Antibody Fv design against the chitobiose-specific EIIA component

The site on the Escherichia coli PTS system N,N'-diacetylchitobiose-specific EIIA component is a helical surface where methionines and branched hydrocarbon side chains lie among glutamates, glutamines and an arginine. A binder has to fit this mixed surface while paying for any water it strips from polar groups. All structures and binding effects described here are computed, and none is measured.

Target sequence: MMDLDNIPDTQTEAEELEEVVMGLIINSGQARSLAYAALKQAKQGDFAAAKAMMDQSRMALNEAHLVQTKLIEGDAGEGKMKVSLVLVHAQDHLMTSMLARELITELIELHEKLKA

Starting Fv: VH: QVQLVQSGAEVKKPGASVKVSCKAFGYIFTDYLIHWVRQAPGQGLEWVGWIMPIFGLKRYAQKFQGRVTMTRDTSISTAYMELSRLRSDDTAVYYCARGDDIAAAGLASWGQGTMVTVSS VL: DIQMTQSPSSVSASVGDRVTIACQASQYIQFKLNWYQQRPGKAPQLLIYAASIRASGVPSRFSGSGSGTDFTLTINSLQPEDFATYYCQQEKSLRPTFGGGTKLEIK

Modelled complex:
């Protein structure tokens, strides 16, 4: 029978945070990589492939956002979570991948307009 | 050009340890994960783990947990994999590899491999 | 961990043939599947990432398809240099795993 009165200790929380951080970095990188692949397709005139790859990129970024949301919900707005350099680095990957996607979306549209 | 150059072949006895190096060229070493993958003679590819060089964070395959240690020296752009308590079934070629982007998108660049032989 | 099952384990074909290799994941991995080619005595080389995107320098006769759990690698107009072993790999999880491999033998 599980003892429901015991909450996992800080060592377990540190392991969960490390998993979250690694997931943020990896999913953000996947989103960025797919966005650049989409731009490559648009430069070659294949806008259907570019749009499909941008959808894949969005799905990868959404996975990173789900991980970030778990961090925010775990903190519950109470500031209990310690900020570390590895967490800051992971957030940098997330934010820069978001920006890269926004810029690449505009670049794909520009290439599509230039082809027309 | 991205290039990963590994240390030379090793012959070890059971119970010993081996440490394989992987020196990176042609890119910013701290920007990319380094993966380690092994292949026993006549067998398939087996993922061992990865290291994130900027912070030294790592993840290992469950079967190697407790026996493998991945480290790096960012000053010489080199990753290391150490495997302890060697057994004869650890005989394999050990590869380091890097993805095409910082975190993922497949393992686009591979080292030449390091043969580790464990025999009595 | 996510297990990857490749089929067939080996296949014999002639130059010019079309060959299809299957890979099945034990759970949903979206499109996060890579394909590698390994020629005898050489390190593996990335062929396909994200299920269908050819890596730099990969000939157009290689194509990948699939999503979810079922994926295929297709080689059109098989060439002599395509004699190799092919591996799939998932990267959905933080512990990526490889399939068992498919050895392609040229008749």
């Amino acid at each position: 029978m599980m003892d429901l009165d015991n909450i996992p200790d800080t060592q377990t929380e540190a392991e969960e945070l490390e998993e979250v951080v690694m997931g943020l970095i990896i999913n953000s990188g996947q989103a960025r990589s797919l966005a650049y692949a989409a731009l490559k397709q648009a430069k070659q005139g294949d806008f259907a492939a570019a749009k499909a790859m941008m959808d894949q990129s969005r799905m990868a970024l959404n996975e990173a956002h789900l991980v970030q949301t778990k961090l925010i919900e775990g903190d519950a707005g109470e500031g209990k979570m310690k900020v570390s350099l590895v967490l800051v680095h992971a957030q940098d990957h997330l934010m820069t991948s978001m920006l890269a996607r926004e810029l690449i979306t505009e670049l794909i549209e520009l290439h599509e307009k230039l082809k027309a | 050009q991205v290039q990963l150059v590994q240390s030379g072949a090793e012959v070890k006895k059971p119970g010993a340890s081996v440490k394989v190096s992987c020196k990176a060229f042609g890119y910013i070493f701290t920007d990319y994960l380094i993966h380690w993958v092994r292949q026993a003679p006549g067998q398939g590819l087996e993922w061992v783990g990865w290291i994130m060089p900027i912070f030294g964070l790592k993840r290992y395959a469950q079967k190697f947990q407790g026996r493998v240690t991945m480290t790096r020296d960012t000053s010489i752009s080199t990753a290391y994999m150490e495997l302890s308590r060697l057994r004869s079934d650890d005989t394999a070629v050990y590869y380091c590899a890097r993805g095409d982007d910082i975190a993922a998108a497949g393992l686009a660049s591979w080292g030449q491999g390091t043969m580790v032989t464990v025999s009595s | 961990d996510i297990q990857m099952t490749q089929s067939p384990s080996s296949v014999s074909a002639s130059v010019g043939d079309r060959v299809t290799i299957a890979c099945q994941a034990s759970q949903y991995i979206q499109f996060k599947l890579n394909w590698y080619q390994q020629r005898p005595g050489k390190a593996p080389q990335l062929l396909i990432y994200a299920a269908s995107i050819r890596a730099s320098g990969v000939p157009s006769r290689f194509s990948g398809s699939g999503s979810g759990t079922d994926f295929t690698l297709t080689i059109n107009s098989l060439q002599p240099e395509d004699f190799a072993t092919y591996y799939c790999q998932q990267e959905k999880s933080l512990r990526p795993t490889f399939g068992g491999g498919t050895k392609l033998e040229i008749k």

Numbering runs sequentially along each chain, without an antibody numbering scheme. Binder residues are labelled heavy-chain or light-chain, and unlabelled residues belong to the target. At the start, CDR-H2 covers M22, I25, V86 and H89, CDR-H3 lies along the helix from I25 to S33, and the light chain reaches L34, M53, Q56 and M59. Each variant is built on and compared with the incumbent, the best design so far.

1. Heavy-chain A104H leaves predicted binding about the same. The alanine in CDR-H3 rests against Q30, while histidine touches both I26 and Q30 and hydrogen-bonds to Q30 and the I26 backbone. The new bonds may only repay the cost of desolvating the imidazole. The starting design remains the incumbent.

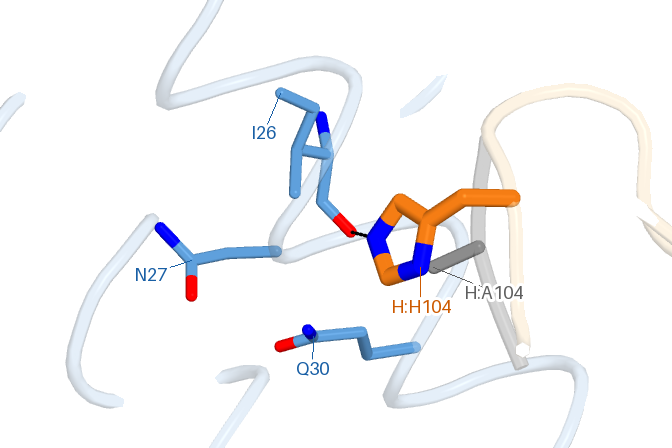
Heavy-chain A104H is shown beside I26, N27 and Q30, with the old side chain gray, the new one orange and target residues blue. The close-ups each come from a single predicted structure, whose polar contacts are dashed; the text goes by what most predictions agree on, which may be fewer bonds.

2. Heavy-chain M52F with heavy-chain A105L is predicted to improve binding. In CDR-H2, methionine meets only I25, whereas phenylalanine spans M22, I25 and H89. In CDR-H3, an alanine that grazes S33 gives way to a leucine lying against Q30 and L34. Both plausibly bury more nonpolar surface, though the pairing leaves their shares unknown. Both substitutions are carried forward.

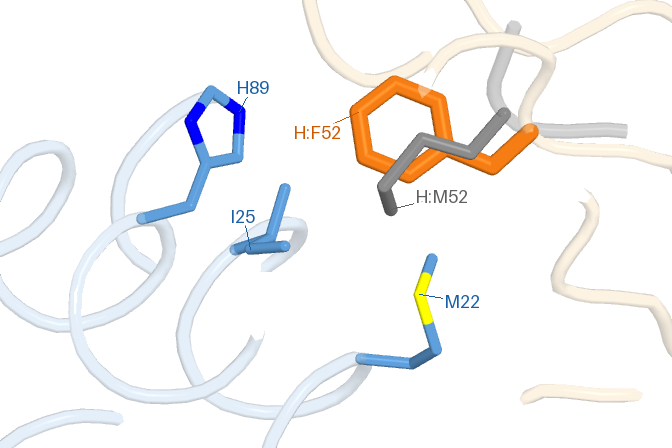
Heavy-chain M52F is shown with M22, I25 and H89.

3. Light-chain F31S underperforms in silico. The CDR-L1 phenylalanine covers L34, Q56 and M59, but serine only brushes Q56, and neighbouring light-chain Q30 loses M59 as well. Added heavy-chain contacts with M22, G29 and S33 do not compensate. The likely cost is uncovering a nonpolar patch that a short hydroxyl side chain cannot span, and the phenylalanine stays.

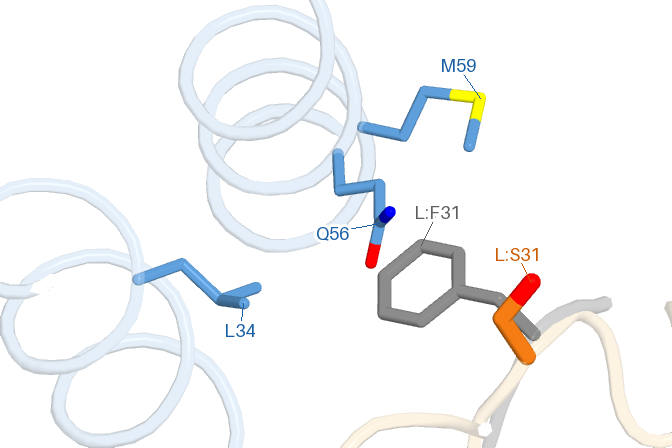
Light-chain F31S is shown with L34, Q56 and M59.

4. Together, heavy-chain D101G and light-chain A50V are expected to reduce affinity. Glycine removes the aspartate's hydrogen bond to S33 and may loosen CDR-H3. The CDR-L2 valine, like the alanine, only skims L34 and Q56, adding a faint touch on Q30. Heavy-chain F52 also loses I25 and H89. Either substitution could be responsible, and neither is kept.

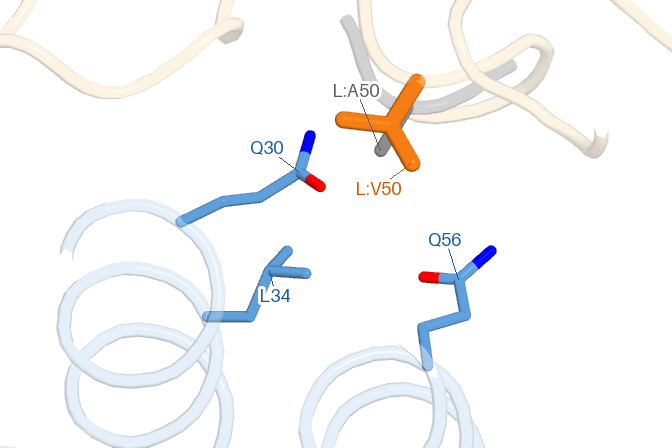
Light-chain A50V appears beside Q30, L34 and Q56.

5. Heavy-chain I102D plus heavy-chain A103G is level with the incumbent by the score. The isoleucine's contact with H93 is exchanged for an aspartate salt bridge to R32 and backbone hydrogen bonds to Q30 and S33. Glycine gives up the alanine's contact with I26 and sits loosely near G29, Q30 and S33. Polar gains in CDR-H3 seem to offset nonpolar losses, and the incumbent stands.

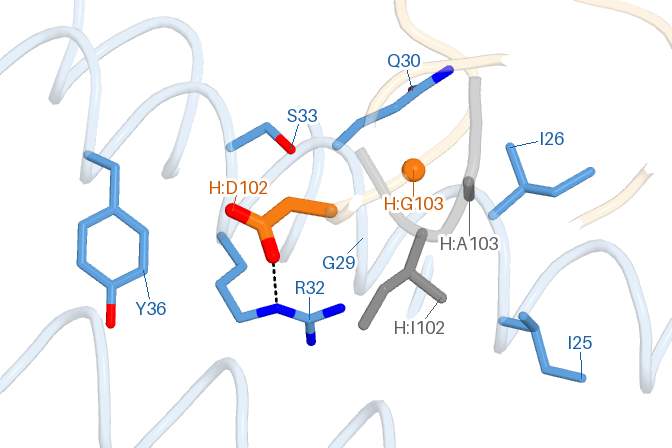
Heavy-chain I102D and A103G are shown with I25, I26, G29, Q30, R32, S33 and Y36.

6. Combining heavy-chain D101L with light-chain Q30W is predicted to impair binding. Leucine cannot make the aspartate's hydrogen bond to S33 and finds no lasting partner. The CDR-L1 tryptophan meets M59, as glutamine already does, so its bulk reaches nothing new. As in variant 4, loss of the aspartate is a plausible cause, but a second substitution clouds the reading. Both are dropped.

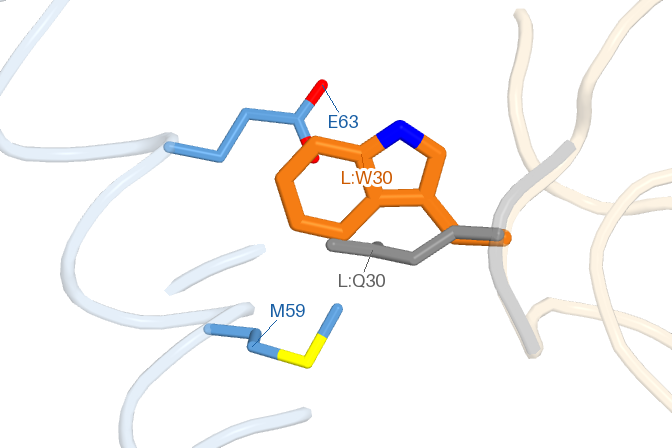
Light-chain Q30W appears with M59 and E63.

7. The variant carrying heavy-chain L57F and light-chain Q30S outperforms the incumbent in silico. The CDR-H2 phenylalanine keeps the leucine's contacts with E18 and M22 and adds V21 and V86, while serine largely releases M59. Elsewhere, light-chain K92 gains a salt bridge to E63 and heavy-chain R59 loses one to E19. Fuller coverage of the hydrophobic patch is a reasonable explanation, although the substitutions are not tested separately. Both enter the incumbent.

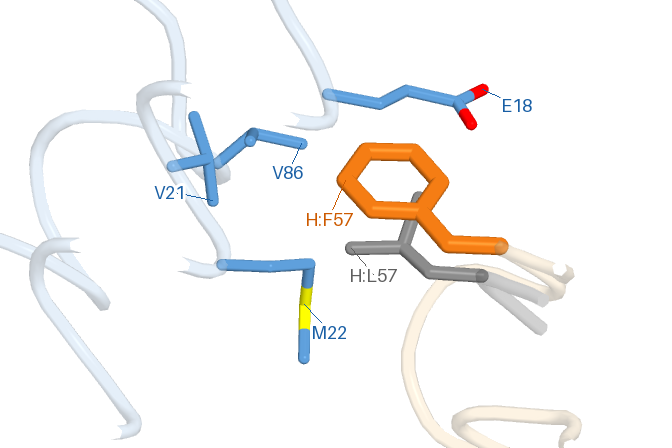
Heavy-chain L57F is shown with E18, V21, M22 and V86.

8. With light-chain S52Y, expected affinity is essentially unchanged. The CDR-L2 serine scarcely reaches Q56, whereas tyrosine lies against M53 and Q56 and hydrogen-bonds to the latter. Backbone bonds also appear between CDR-H2 and M1, at the target's possibly mobile terminus. The contacts do not explain the lack of benefit, and the serine is retained.

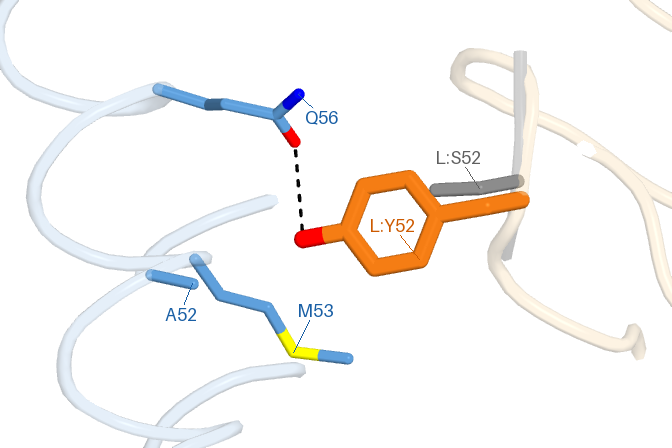
Light-chain S52Y appears beside A52, M53 and Q56.

9. Heavy-chain R59H paired with light-chain F31S is inferior by the score. The CDR-H2 arginine forms a salt bridge with E18 and a hydrogen bond to the E15 backbone; the shorter, mostly neutral histidine merely grazes E18. Serine again abandons L34 and M59. Since that substitution underperforms alone in variant 3, the separate cost of losing the arginine is uncertain. Neither is adopted.

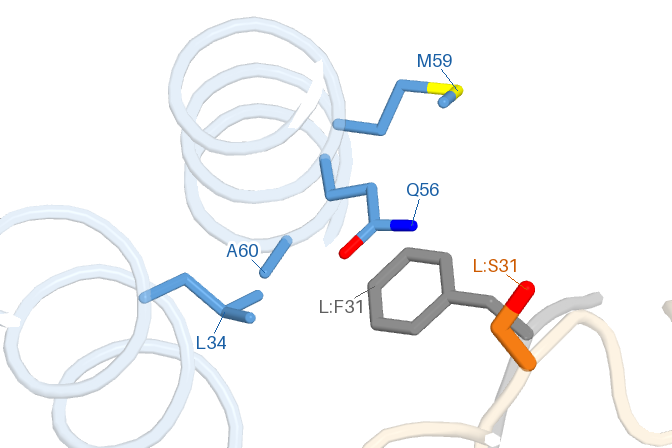
Light-chain F31S is shown with L34, Q56, M59 and A60.

10. Heavy-chain I28T and heavy-chain A104G together make no clear difference in silico. The CDR-H1 position stays off the target with either side chain. In CDR-H3, glycine replaces the alanine's marginal contacts at I26 and Q30 with a backbone hydrogen bond to S33, while heavy-chain L105 loses L34. New framework contacts with D5 and D9 bring no evident net gain, and the incumbent is unchanged.

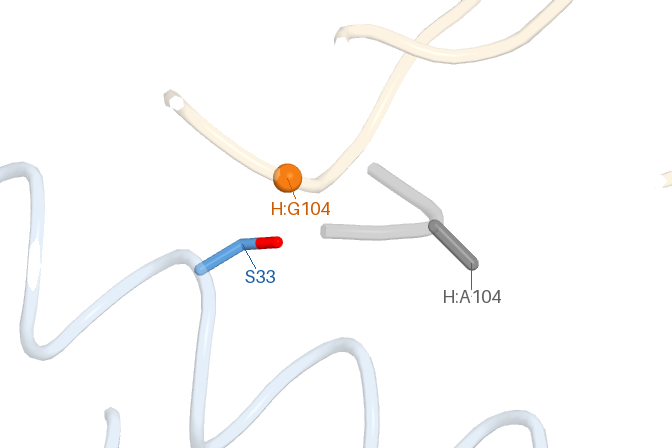
Heavy-chain A104G is shown near S33, with the old binder overlaid on the new pose.

11. Heavy-chain A103G with light-chain K92Y is expected neither to help nor to hurt. The alanine, which meets S33 in this incumbent, becomes a glycine only loosely near I26, G29 and Q30. In CDR-L3, the lysine's salt bridge to E63 is traded for a tyrosine contact with M1. Light-chain K32 also loses its bridge to E63, but heavy-chain D101 gains one to R32, perhaps compensating. The pair is set aside.

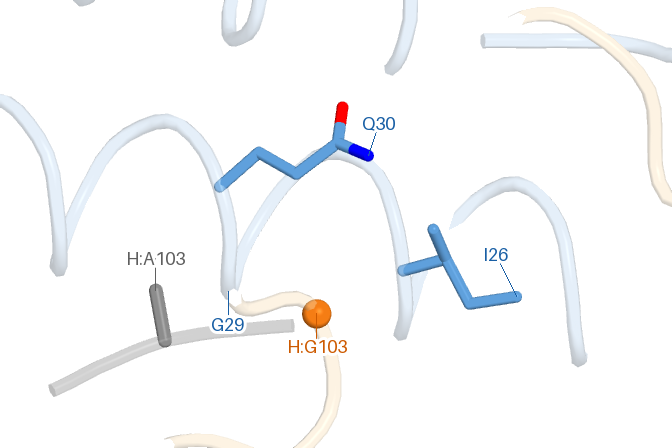
Heavy-chain A103G appears with I26, G29 and Q30, with the old binder overlaid on the new pose.

12. Light-chain I53W is expected to enhance affinity. The CDR-L2 isoleucine touches only M53, while tryptophan extends across A49, A52, M53 and Q56 and hydrogen-bonds to Q56. The target's small alanines probably leave room for a broad ring to lie against the helix, and the indole offers a polar NH as well. Here the gain belongs to a single substitution, which is carried forward.

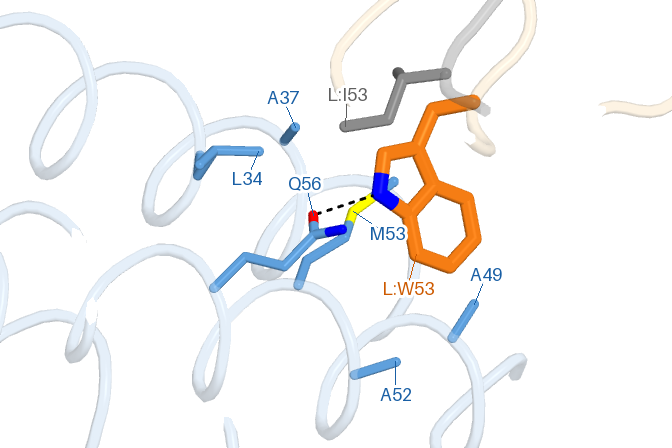
Light-chain I53W is shown with L34, A37, A49, A52, M53 and Q56.

13. Heavy-chain I102S plus heavy-chain L105A roughly matches the incumbent by the score. The isoleucine is by now only marginally near R32 and H93, and serine is equally tenuous at S33 and A37. Alanine surrenders the leucine's close fit against Q30 and L34, but heavy-chain A104 takes up L34 and heavy-chain A103 bonds to S33 through its backbone. CDR-H3 apparently can resettle around smaller side chains. Neither substitution is kept.

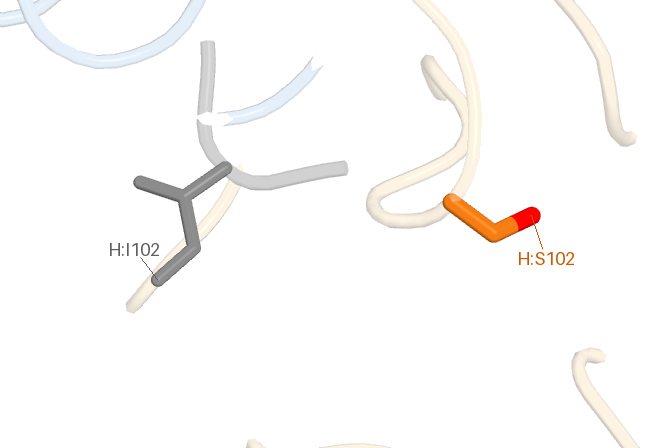
Heavy-chain I102S is shown with the old binder overlaid on the new pose and no target residue near enough to draw.

14. For heavy-chain A103F, binding is predicted to stay much as it is. Alanine touches I26; phenylalanine instead meets I25 and G29 and makes a backbone hydrogen bond to S33, while heavy-chain L33 loses M22. The ring appears to redistribute contact without improving the overall fit, and the alanine remains.

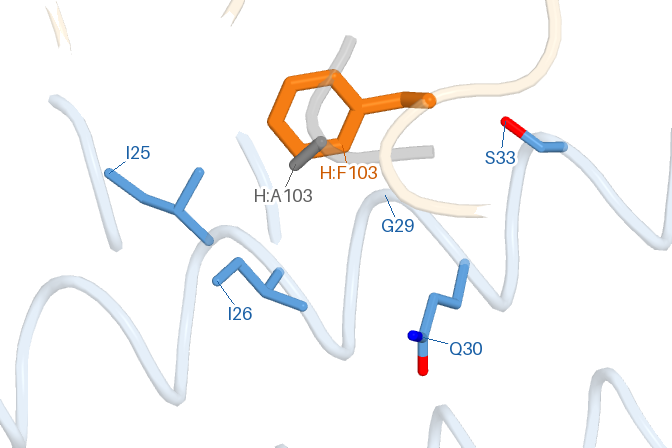
Heavy-chain A103F appears among I25, I26, G29, Q30 and S33.

15. Light-chain K32T performs on a par with the incumbent in silico. The CDR-L1 lysine lies along Q30 and hydrogen-bonds to N27 and Q30, whereas threonine hardly reaches Q30. Those bonds may be worth little once desolvation of the charge is paid for, or new CDR-H3 contacts with I25 and Q30 may cover the loss. The incumbent keeps its lysine.

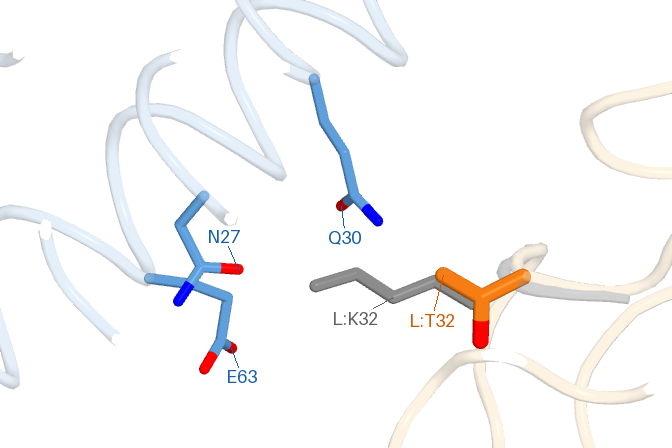
Light-chain K32T is shown with N27, Q30 and E63.

16. Heavy-chain L105Q combined with light-chain W53A is expected to hurt binding. Glutamine meets S33 in place of the leucine's Q30 and L34. Alanine retains just a trace of contact with M53, forfeiting A49, A52 and Q56 along with the hydrogen bond. Losing the indole is probably the larger cost, since variant 12 isolates its benefit and variant 13 tolerates removal of the leucine, but glutamine may contribute. Both are rejected.

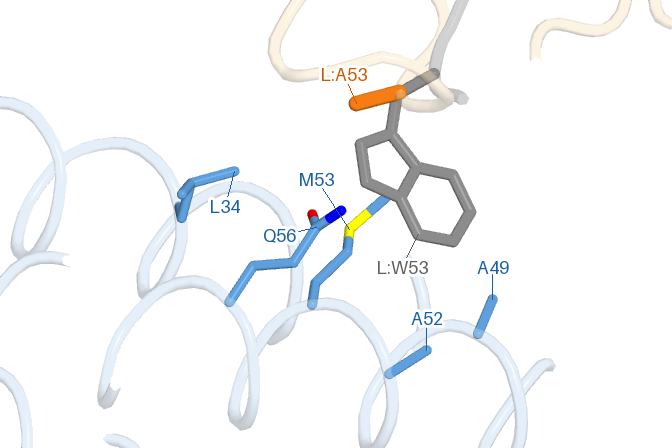
Light-chain W53A appears with L34, A49, A52, M53 and Q56.

The best design overall is variant 12, which carries heavy-chain M52F, L57F and A105L together with light-chain Q30S and I53W. It is far superior to the start by the score, and its interface is modelled with confidence.

Final Fv: VH: QVQLVQSGAEVKKPGASVKVSCKAFGYIFTDYLIHWVRQAPGQGLEWVGWIFPIFGFKRYAQKFQGRVTMTRDTSISTAYMELSRLRSDDTAVYYCARGDDIAALGLASWGQGTMVTVSS VL: DIQMTQSPSSVSASVGDRVTIACQASQYISFKLNWYQQRPGKAPQLLIYAASWRASGVPSRFSGSGSGTDFTLTINSLQPEDFATYYCQQEKSLRPTFGGGTKLEIK

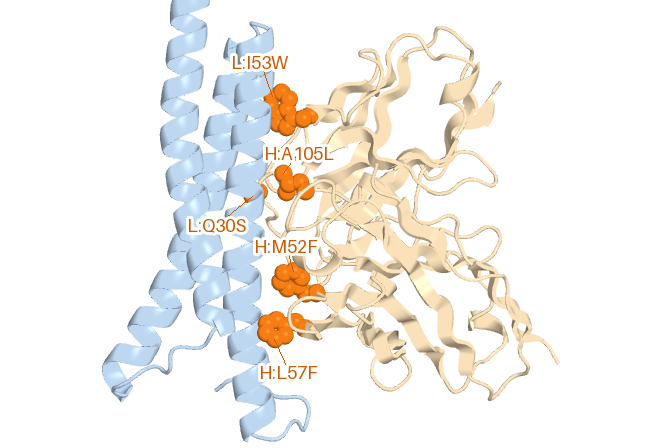
The whole final complex is shown with the target pale blue, the binder pale orange and side chains that differ from the start as orange spheres.

The predictions favor aromatic coverage of the nonpolar patches on either side of the site. The clearest evidence is for tryptophan at light-chain 53, across A49, A52, M53 and Q56, and phenylalanine at light-chain 31, over L34, Q56 and M59. Phenylalanines at heavy-chain 52 and 57 cover V21, M22, I25 and V86, although each is supported only as half of a pair. Among polar residues, heavy-chain D101 near S33 and R32 looks worth keeping, as does, less certainly, heavy-chain R59 near E18.

Heavy-chain positions 102 to 105 accept varied side chains with little predicted effect, and light-chain K32 and K92 appear replaceable. The changes to avoid are shrinking light-chain F31 or W53 and, on paired evidence, replacing heavy-chain D101 with glycine or leucine. Bulk alone is not enough: rings at heavy-chain 103, heavy-chain 104 and light-chain 52 make new contacts without any expected gain in affinity.